Target, an aldo/keto reductase from the Terrabacteria group (possibly one domain of it): MKEIVLGKTKICVPQNGFGALPIQRVSHEKAKELLIKAYEGGMRFFDTARAYSDSEEKIGAAFEGIPRENYILNSKTMAKTPEDFWKDLESSLSNLKTDYIDVYQFHCANQVYKPNDSTGMYEAMLEAKKQGKIRHIGITAHKLGVAKEAIASDLYETLQFPLSYLSSEKELELISMCKEHDIGYIAMKGLAGGLINQSVPAMAFMQQFDNVIPIWGIQKESELKEWLSFMDKTPKMDEEIKHFIEKEKKELAKDFCRGYTAAGKMACKHFL

Starting binder, a nanobody (VHH): EVQLVESGGGLVQAGGSLRLSCVASGITLSEYQNAWYRQPPGNERDWVATIEEGIIYYADSVKGRFTVSRDNAKNTLYLQMNSLEPEDTATYYCWDMSSRIWGQGTLVTVSS

In silico complex, binder last:
């Protein structure tokens, strides 16, 4: 598995990250097993959020015996005021059992916080960085317009945004925009919410980019084993995988067309 | 004030059905992620089901027996539980990601 440099953060890790949203769904013991196996298997990039119930606590407990400099921790805040920002940050540091977070992100942002805006939110990020409680400032967005504005601002060191081989051409442009601005791209939803069910083409797609780190949502040992199997033999985009992707896109379009025609509006997953 | 209130729990015979409701106030449920969890007596809280951006995920132990639905007009999340087994006995909780709150829970007891 190649390592990538996450833009101007200079973070250098294998191109295979752990998305910790789904460990909310397992016991503390199972979460510890998954997290330790992920680390031992070579994952070094762990993405969580204050909003993920007990996910941060599970990471903090699991990694307590591992030197903090050996792995990258990312977290996020949904806070909309500086007061709530500090509450979230202090809670995350406590839950993660650490005095710093590598990348701290505005979570599901609907606006691009800027210096001297009416919110004070960007200043809170700068102060947290000055205090050494976070190392890099990032943003997570779900809307293309917000993502483009964040990149153009040059205020954020990372962008977290959906990315898969089902992404539109306009969405794919975000990758080159990030590269031009030396911004690290953290790819979430690499399986498109379950529309993609094959890990090989999903990983092969991500491997093509030198500024993207995928974070895979992991809840089960079987899922983790699959992503870790690529550490030794990474899938590469080739003609066989391209053909598979083209075929899958056609099948998904047929399902939407059939369901759309039958229901007059909505795509359906049924076949004759 | 942001609140989640579960209801619909009770005592039911094995093989029976119950429908749980989670009514939200002060927030809109469907903004990000909502989930059902359950806590069996003397055990950790277990995940039951999640709705995330229109996709529904189920724990293996409840697949085919439980169904999640949402009524956006009523700001209510539902859990339809069919073919109930004694192992389904628990306090059932609703969770909302954006507010980071839990409901108070509703007790389901399945007798053999």
């Amino acid at each position: 598995m190649k390592e990538i440099v996450l833009g101007k953060t200079k973070i250098c890790v294998p191109q295979n990250g752990f998305g910790a949203l789904p460990i909310q769904r397992v016991s503390h013991e199972k979460a510890k097993e998954l997290l330790i196996k992920a680390y031992e298997g070579g994952m070094r990039f762990f993405d969580t959020a204050r909003a993920y119930s007990d996910s941060e606590e599970k990471i903090g407990a699991a990694f307590e015996g591992i030197p903090r400099e050996n792995y990258i921790l990312n977290s996020k805040t949904m806070a909309k005021t500086p007061e709530d920002f500090w509450k979230d940050l202090e809670s995350s540091l406590s839950n993660l059992k650490t005095d710093y977070i590598d990348v701290y992100q505005f979570h599901c942002a609907n606006q691009v916080y800027k210096p001297n805006d009416s919110t004070g939110m960007y200043e809170a990020m700068l102060e947290a960085k000055k205090q050494g409680k976070i190392r890099h400032i990032g943003i997570t967005a779900h809307k293309l317009g917000v993502a483009k504005e964040a990149i153009a601002s040059d205020l954020y060191e990372t962008l977290q945004f959906p990315l898969s081989y089902l992404s539109s051409e306009k969405e794919l442009e975000l990758i080159s925009m990030c590269k031009e601005h030396d911004i690290g791209y953290i790819a979430m939803k690499g399986l498109a919410g379950g529309l993609i069910n094959q890990s090989v083409p999903a990983m092969a797609f991500m491997q093509q980019f030198d500024n993207v780190i995928p974070i895979w949502g992991i809840q089960k040992e079987s899922e983790l084993k699959e992503w870790l199997s690529f550490m030794d033999k990474t899938p590469k985009m080739d003609e066989e995988i391209k053909h598979f992707i083209e075929k899958e896109k056609k099948e998904l379009a047929k399902d939407f067309c059939r369901g759309y025609t039958a229901a007059g509006k909505m795509a359906c997953k049924h076949f004759l | 004030e942001v609140q989640l209130v579960e209801s619909g729990g009770g005592l039911v015979q094995a093989g029976g059905s119950l429908r749980l409701s989670c009514v939200a106030s002060g927030i809109t449920l469907s903004e990000y992620q909502n989930a059902w969890y359950r806590q069996p007596p003397g055990n950790e809280r277990d995940w039951v089901a999640t709705i995330e951006e229109g996709i529904i995920y189920y724990a293996d132990s409840v697949k085919g027996r439980f169904t999640v639905s949402r009524d956006n007009a009523k700001n209510t999340l539902y859990l339809q539980m069919n073919s109930l087994e004694p192992e389904d006995t628990a306090t059932y909780y609703c969770w909302d990601m954006s507010s980071r709150i839990w409901g108070q829970g509703t007790l389901v007891t399945v007798s053999s």

The site consisted mostly of target loops, including Arg50 to Ser53, Met78, Cys108, His142, Lys189, Gly193 and Lys220, with Gln24, Arg25 and Asp88 supplied by helices. The nanobody met it with all three CDRs and part of its framework. Residues are numbered sequentially along each chain, not by an antibody scheme. All structures and outcomes here were predicted computationally, and none was tested by experiment.

The first design carried M97L in CDR3 and was predicted to bind far worse than the start. Binder Met97 had rested against target Ala51 and Tyr52, whereas the leucine variant could not be placed reliably on the target. Leucine is also hydrophobic, so its shorter, branched shape may have been the problem. The starting design remained the current lead.

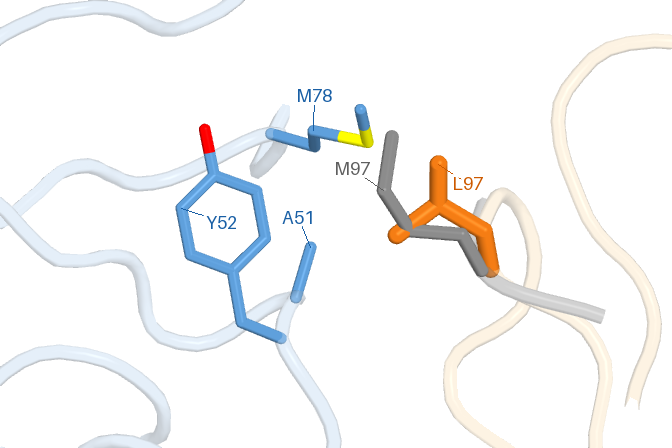
The M97L edit beside target Ala51, Tyr52 and Met78, with the old side chain gray, the new one orange and target residues blue. These views use one predicted model apiece and draw its polar contacts as dashes; some don't hold up in repeat predictions, and the text doesn't count them.

Q33W in CDR1 together with E52W in CDR2 gave far worse predicted binding. Binder Gln33 and Glu52 had only grazed target Leu21 and Arg25, with Gln33 also near target Gln24. The variant had no dependable binding pose, so its contacts could not be read. Two bulky indoles may have crowded this patch, though neither could be blamed alone.

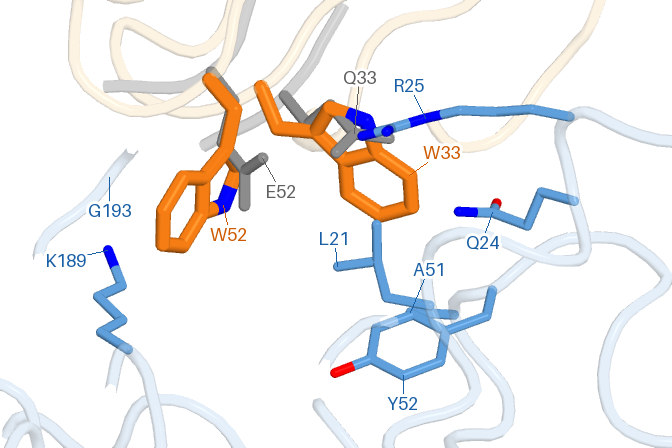
Q33W and E52W laid onto the earlier design's pose, near target Leu21, Gln24 and Arg25.

A design pairing Y57G in CDR2 with R100L in CDR3 was predicted to bind worse. Binder Tyr57 had hydrogen-bonded to the backbone of target Gly193, and glycine made no lasting contact. Binder Leu100 packed against target Arg50 and Ala51 as arginine had, but lacked its salt bridge to target Asp88. Either lost polar contact could have contributed, and both edits were dropped.

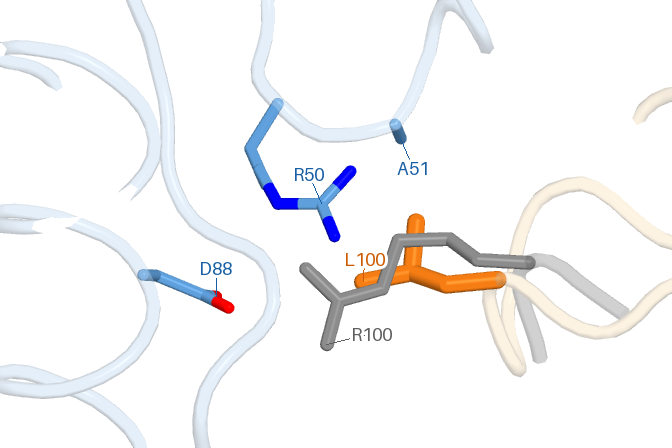
R100L with target Arg50, Ala51 and Asp88.

With I56P in CDR2 and R100Q, the nanobody was predicted to bind better. Binder Arg100 had held a positive charge close to target Arg50. Neutral glutamine hydrogen-bonded to that arginine instead and kept the packing, at the price of the bridge to target Asp88. Neither isoleucine nor proline at binder position 56 made steady contact, although proline may have stiffened the loop. Elsewhere, binder Gln33 gained a hydrogen bond to target Gln24, and binder Trp95 reached target Ala51. The credit could not be divided, and both edits entered the current lead.

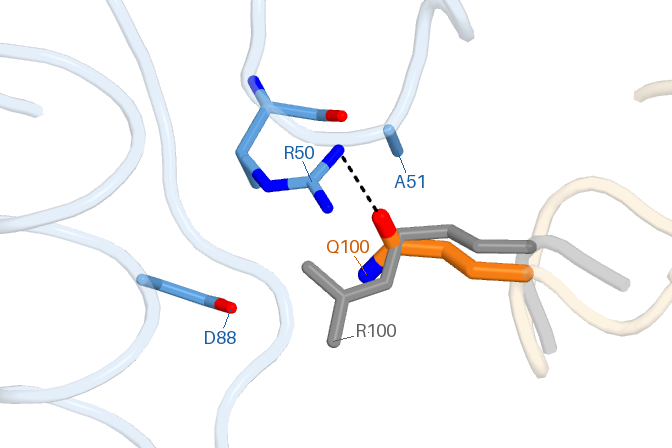
R100Q with target Arg50, Ala51 and Asp88.

The single CDR2 edit T50S made predicted binding worse. Binder Thr50 had brushed target Arg25, and serine held no steady contact. Binder Gln100 switched its hydrogen bond from target Arg50 to Asp88, while binder Gln33 and Ile55 lost their contacts with target Gln24 and Gly193. New contacts formed at target Ser53, apparently without compensating. Threonine's methyl group may have helped hold the surrounding interface in place, and it was retained.

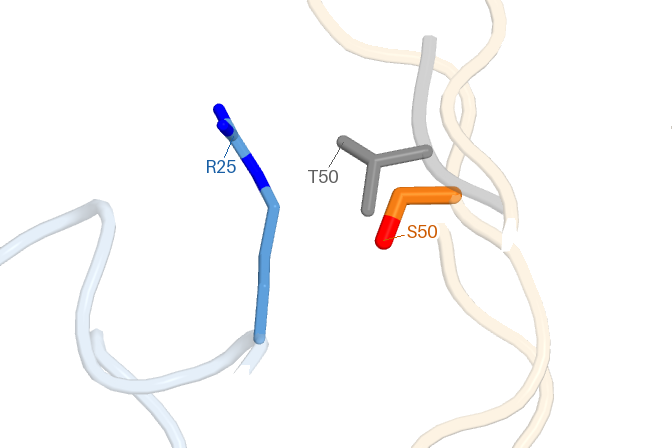
T50S beside target Arg25.

Combining Y32G in CDR1 with Y57S produced a design predicted to bind far worse than the current lead. Binder Tyr32 had lain against target Cys108 and His142, a surface that glycine had no side chain to cover. Binder Tyr57 by now only skimmed target Arg25, as did serine, which made the missing ring at position 32 the likelier cause. The salt bridge from binder Glu52 to target Arg25 also disappeared, along with some CDR3 packing.

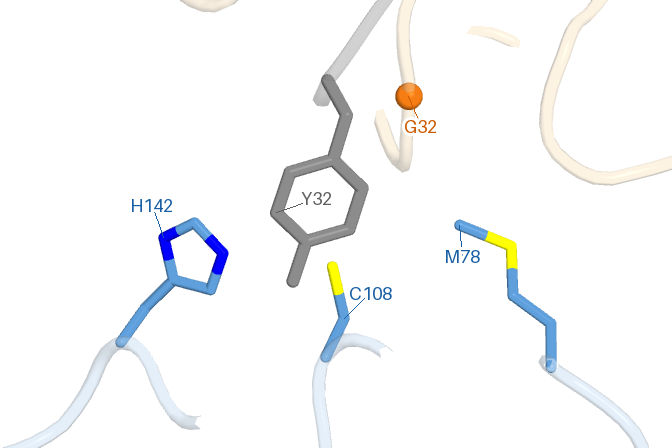
Y32G with target Met78, Cys108 and His142.

Predicted binding was far worse for T50L with Q100V. Binder Leu50 made fuller contact with target Arg25 than threonine had. Binder Val100 still sat against target Arg50 and Ala51, but its side chain could not form glutamine's hydrogen bond. The binder also gained contacts at target Ser53 while losing packing at target His142 and Gly193. The larger leucine may have displaced its neighbours, or the lost hydrogen bond may have mattered more. Neither edit was kept.

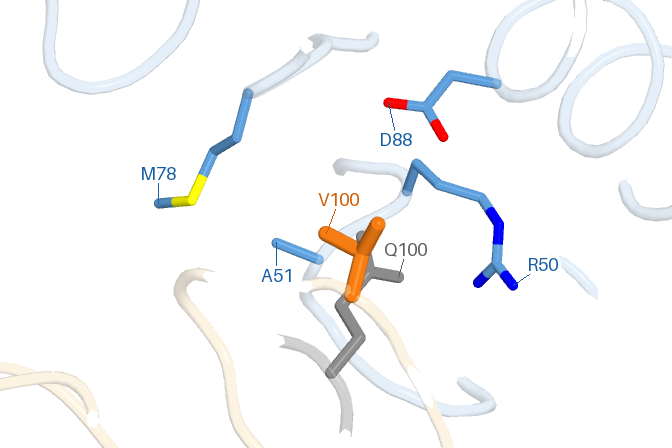
Q100V with target Arg50, Ala51, Met78 and Asp88.

The design with Y32R and the CDR3 edit S98I was predicted to bind far worse. Binder Arg32 made only glancing contact with target Cys108 and His142, suggesting that a flexible, charged chain was a poor substitute for a flat ring. Binder Ile98, like serine, scarcely reached target Met78. Despite gains at target Ala51 and Ser53, the binder lost its salt bridge to target Lys189, its packing at Gly193 and its hydrogen bond to Arg50.

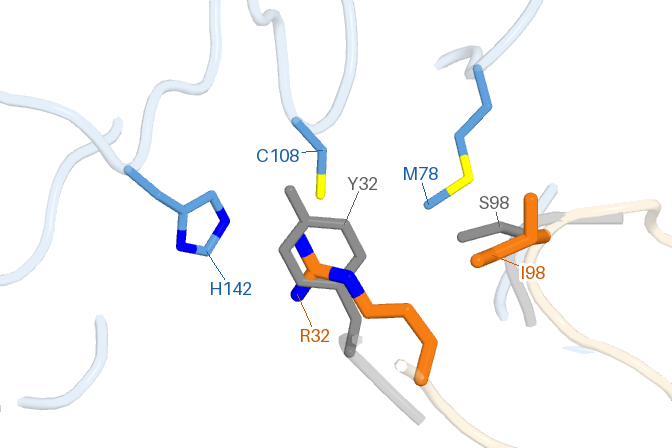
Y32R and S98I with target Met78, Cys108 and His142.

Y32D, paired with E53F in CDR2, led to far worse predicted binding. The short, charged aspartate only brushed target Met78 and Cys108, giving up tyrosine's packing. Binder Phe53 lay against target Lys189 but could not pair with its charge as glutamate had. Each edit removed a plausible anchor, and several CDR3 contacts went too, so the current lead stood.

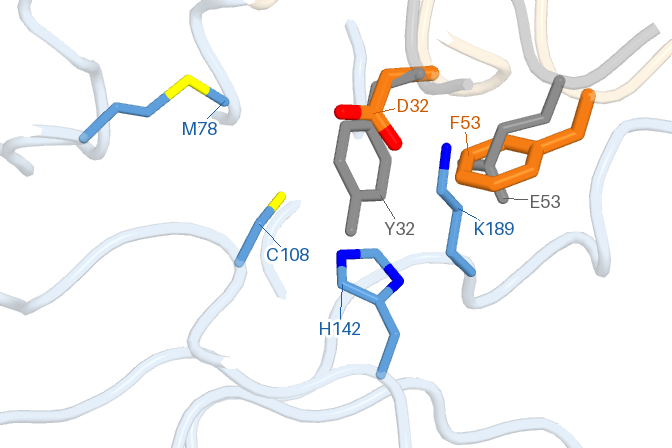
Y32D and E53F with target Met78, Cys108, His142 and Lys189.

After the edits M97E and Q100R, the nanobody was predicted to bind worse. Binder Glu97 kept methionine's contact with target Met78 but lost those with Ala51 and Tyr52, a patch probably ill suited to a carboxylate. The nanobody shifted on the target, and binder Ile55 left target Gly193. Binder Arg100 formed salt bridges to target Asp84 and Asp88 and a backbone hydrogen bond to Arg50, but these additions seemed not to offset the losses. The design was set aside.

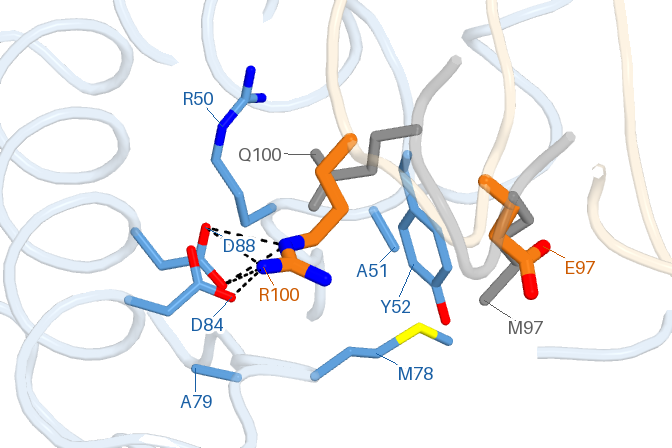
M97E and Q100R with target Arg50, Ala51, Tyr52, Met78, Asp84 and Asp88.

I55L in CDR2 plus S98I yielded a design predicted to bind worse. Binder Leu55 met target Gly193 just as isoleucine had, and binder Ile98 this time packed against target Met78. However, binder Trp95 and Gln100 lost their packing on target Ala51 and Arg50, respectively. Extra bulk at position 98 might have nudged CDR3, but the contacts of the edited residues did not themselves explain the result.

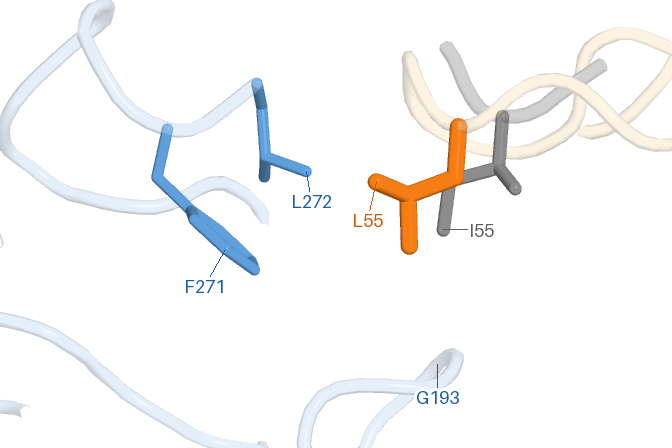
I55L with target Gly193, Phe271 and Leu272.

S98T with Q100R was predicted to bind better than the current lead. Binder Thr98 settled against target Met78, which serine had hardly reached, while binder Met97 gave up its own contact there. Binder Arg100 recovered the salt bridge to target Asp88, again bringing its charge near target Arg50. Threonine may have added packing with less bulk than isoleucine, although its effect was not isolated. Both edits were carried forward, alongside Pro56.

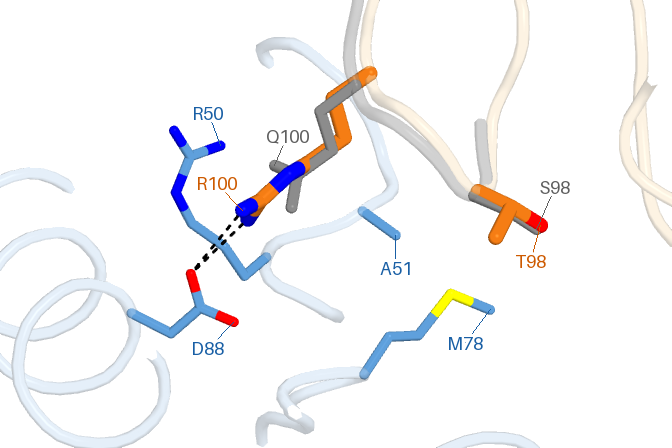
S98T and Q100R with target Arg50, Ala51, Met78 and Asp88.

On its own, Y32W made predicted binding better. Binder Trp32 packed against the same target residues as tyrosine had in the current lead: Met78, Cys108 and His142. With the partners unchanged, the gain probably came from the broader indole covering them more completely. That reading fitted the poor results of designs with glycine, arginine or aspartate here. This design became the current lead.

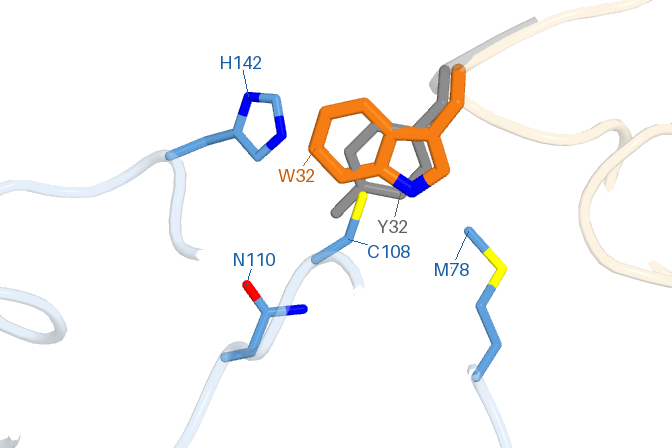
Y32W with target Met78, Cys108, Asn110 and His142.

A design carrying W32Y and T98G was predicted to bind worse. Binder Tyr32 held on to target Met78 and Cys108 but not His142, and binder Gly98 made only faint contact with target Met78. The binder also lost contacts at target Gln24, Lys189 and Gly193, while gaining others at His28 and Ser53. Shrinking two side chains on the same patch may have loosened the fit, and neither edit was adopted.

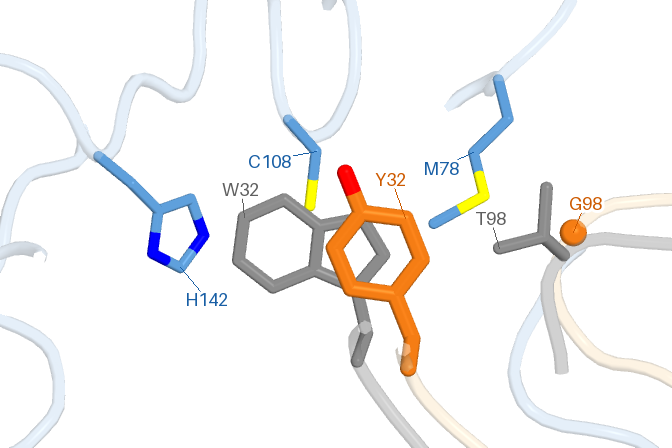
W32Y and T98G with target Met78, Cys108 and His142.

The best design overall differed from the start by Y32W, I56P and S98T, position 100 having returned to arginine. It was predicted to bind far better than the start, and its interface was modelled with confidence.

Final sequence: EVQLVESGGGLVQAGGSLRLSCVASGITLSEWQNAWYRQPPGNERDWVATIEEGIPYYADSVKGRFTVSRDNAKNTLYLQMNSLEPEDTATYYCWDMTSRIWGQGTLVTVSS

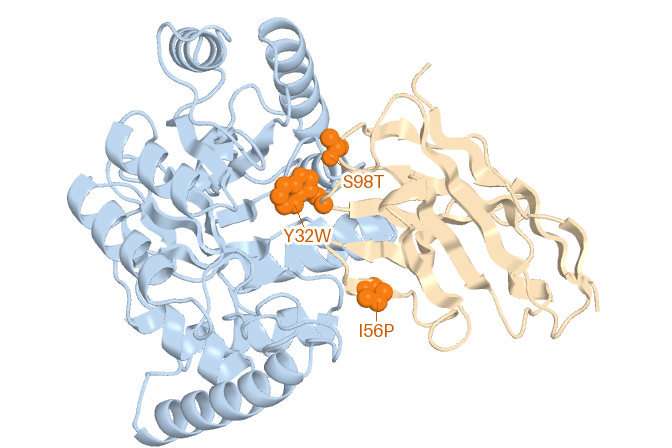
The whole final complex, with the target pale blue, the binder pale orange and the side chains changed by Y32W, I56P and S98T as orange spheres.

For this target, the predictions favored a large aromatic at binder position 32, tryptophan above tyrosine, spread over target Met78, Cys108 and His142. In CDR3 they favored methionine at 97 against target Ala51 and Tyr52 and, on the evidence of paired edits, threonine at 98 against target Met78. Binder position 100 appeared to suit a long polar side chain, either arginine pairing with target Asp88 or glutamine bonding to target Arg50. In CDR2, Thr50 was preferred to serine despite its light contact, while Pro56 was never tested alone.

Around these positions, the best model matched binder Glu52, Glu53 and Asp60 to the positive charges of target Arg25, Lys189 and Lys220. Binder Gln33 and Tyr37 hydrogen-bonded to target Gln24, and binder Trp47, Ile55 and Trp95 packed against target Arg25, Gly193 and Ser53, though none of these was probed singly. The predictions disfavored leucine at binder position 97. Less certainly, because the edits came in pairs, they also disfavored tiny or charged residues at 32, glutamate at 97, isoleucine or glycine at 98, aliphatic residues at 100, tryptophans at both 33 and 52, and loss of the acid at 53.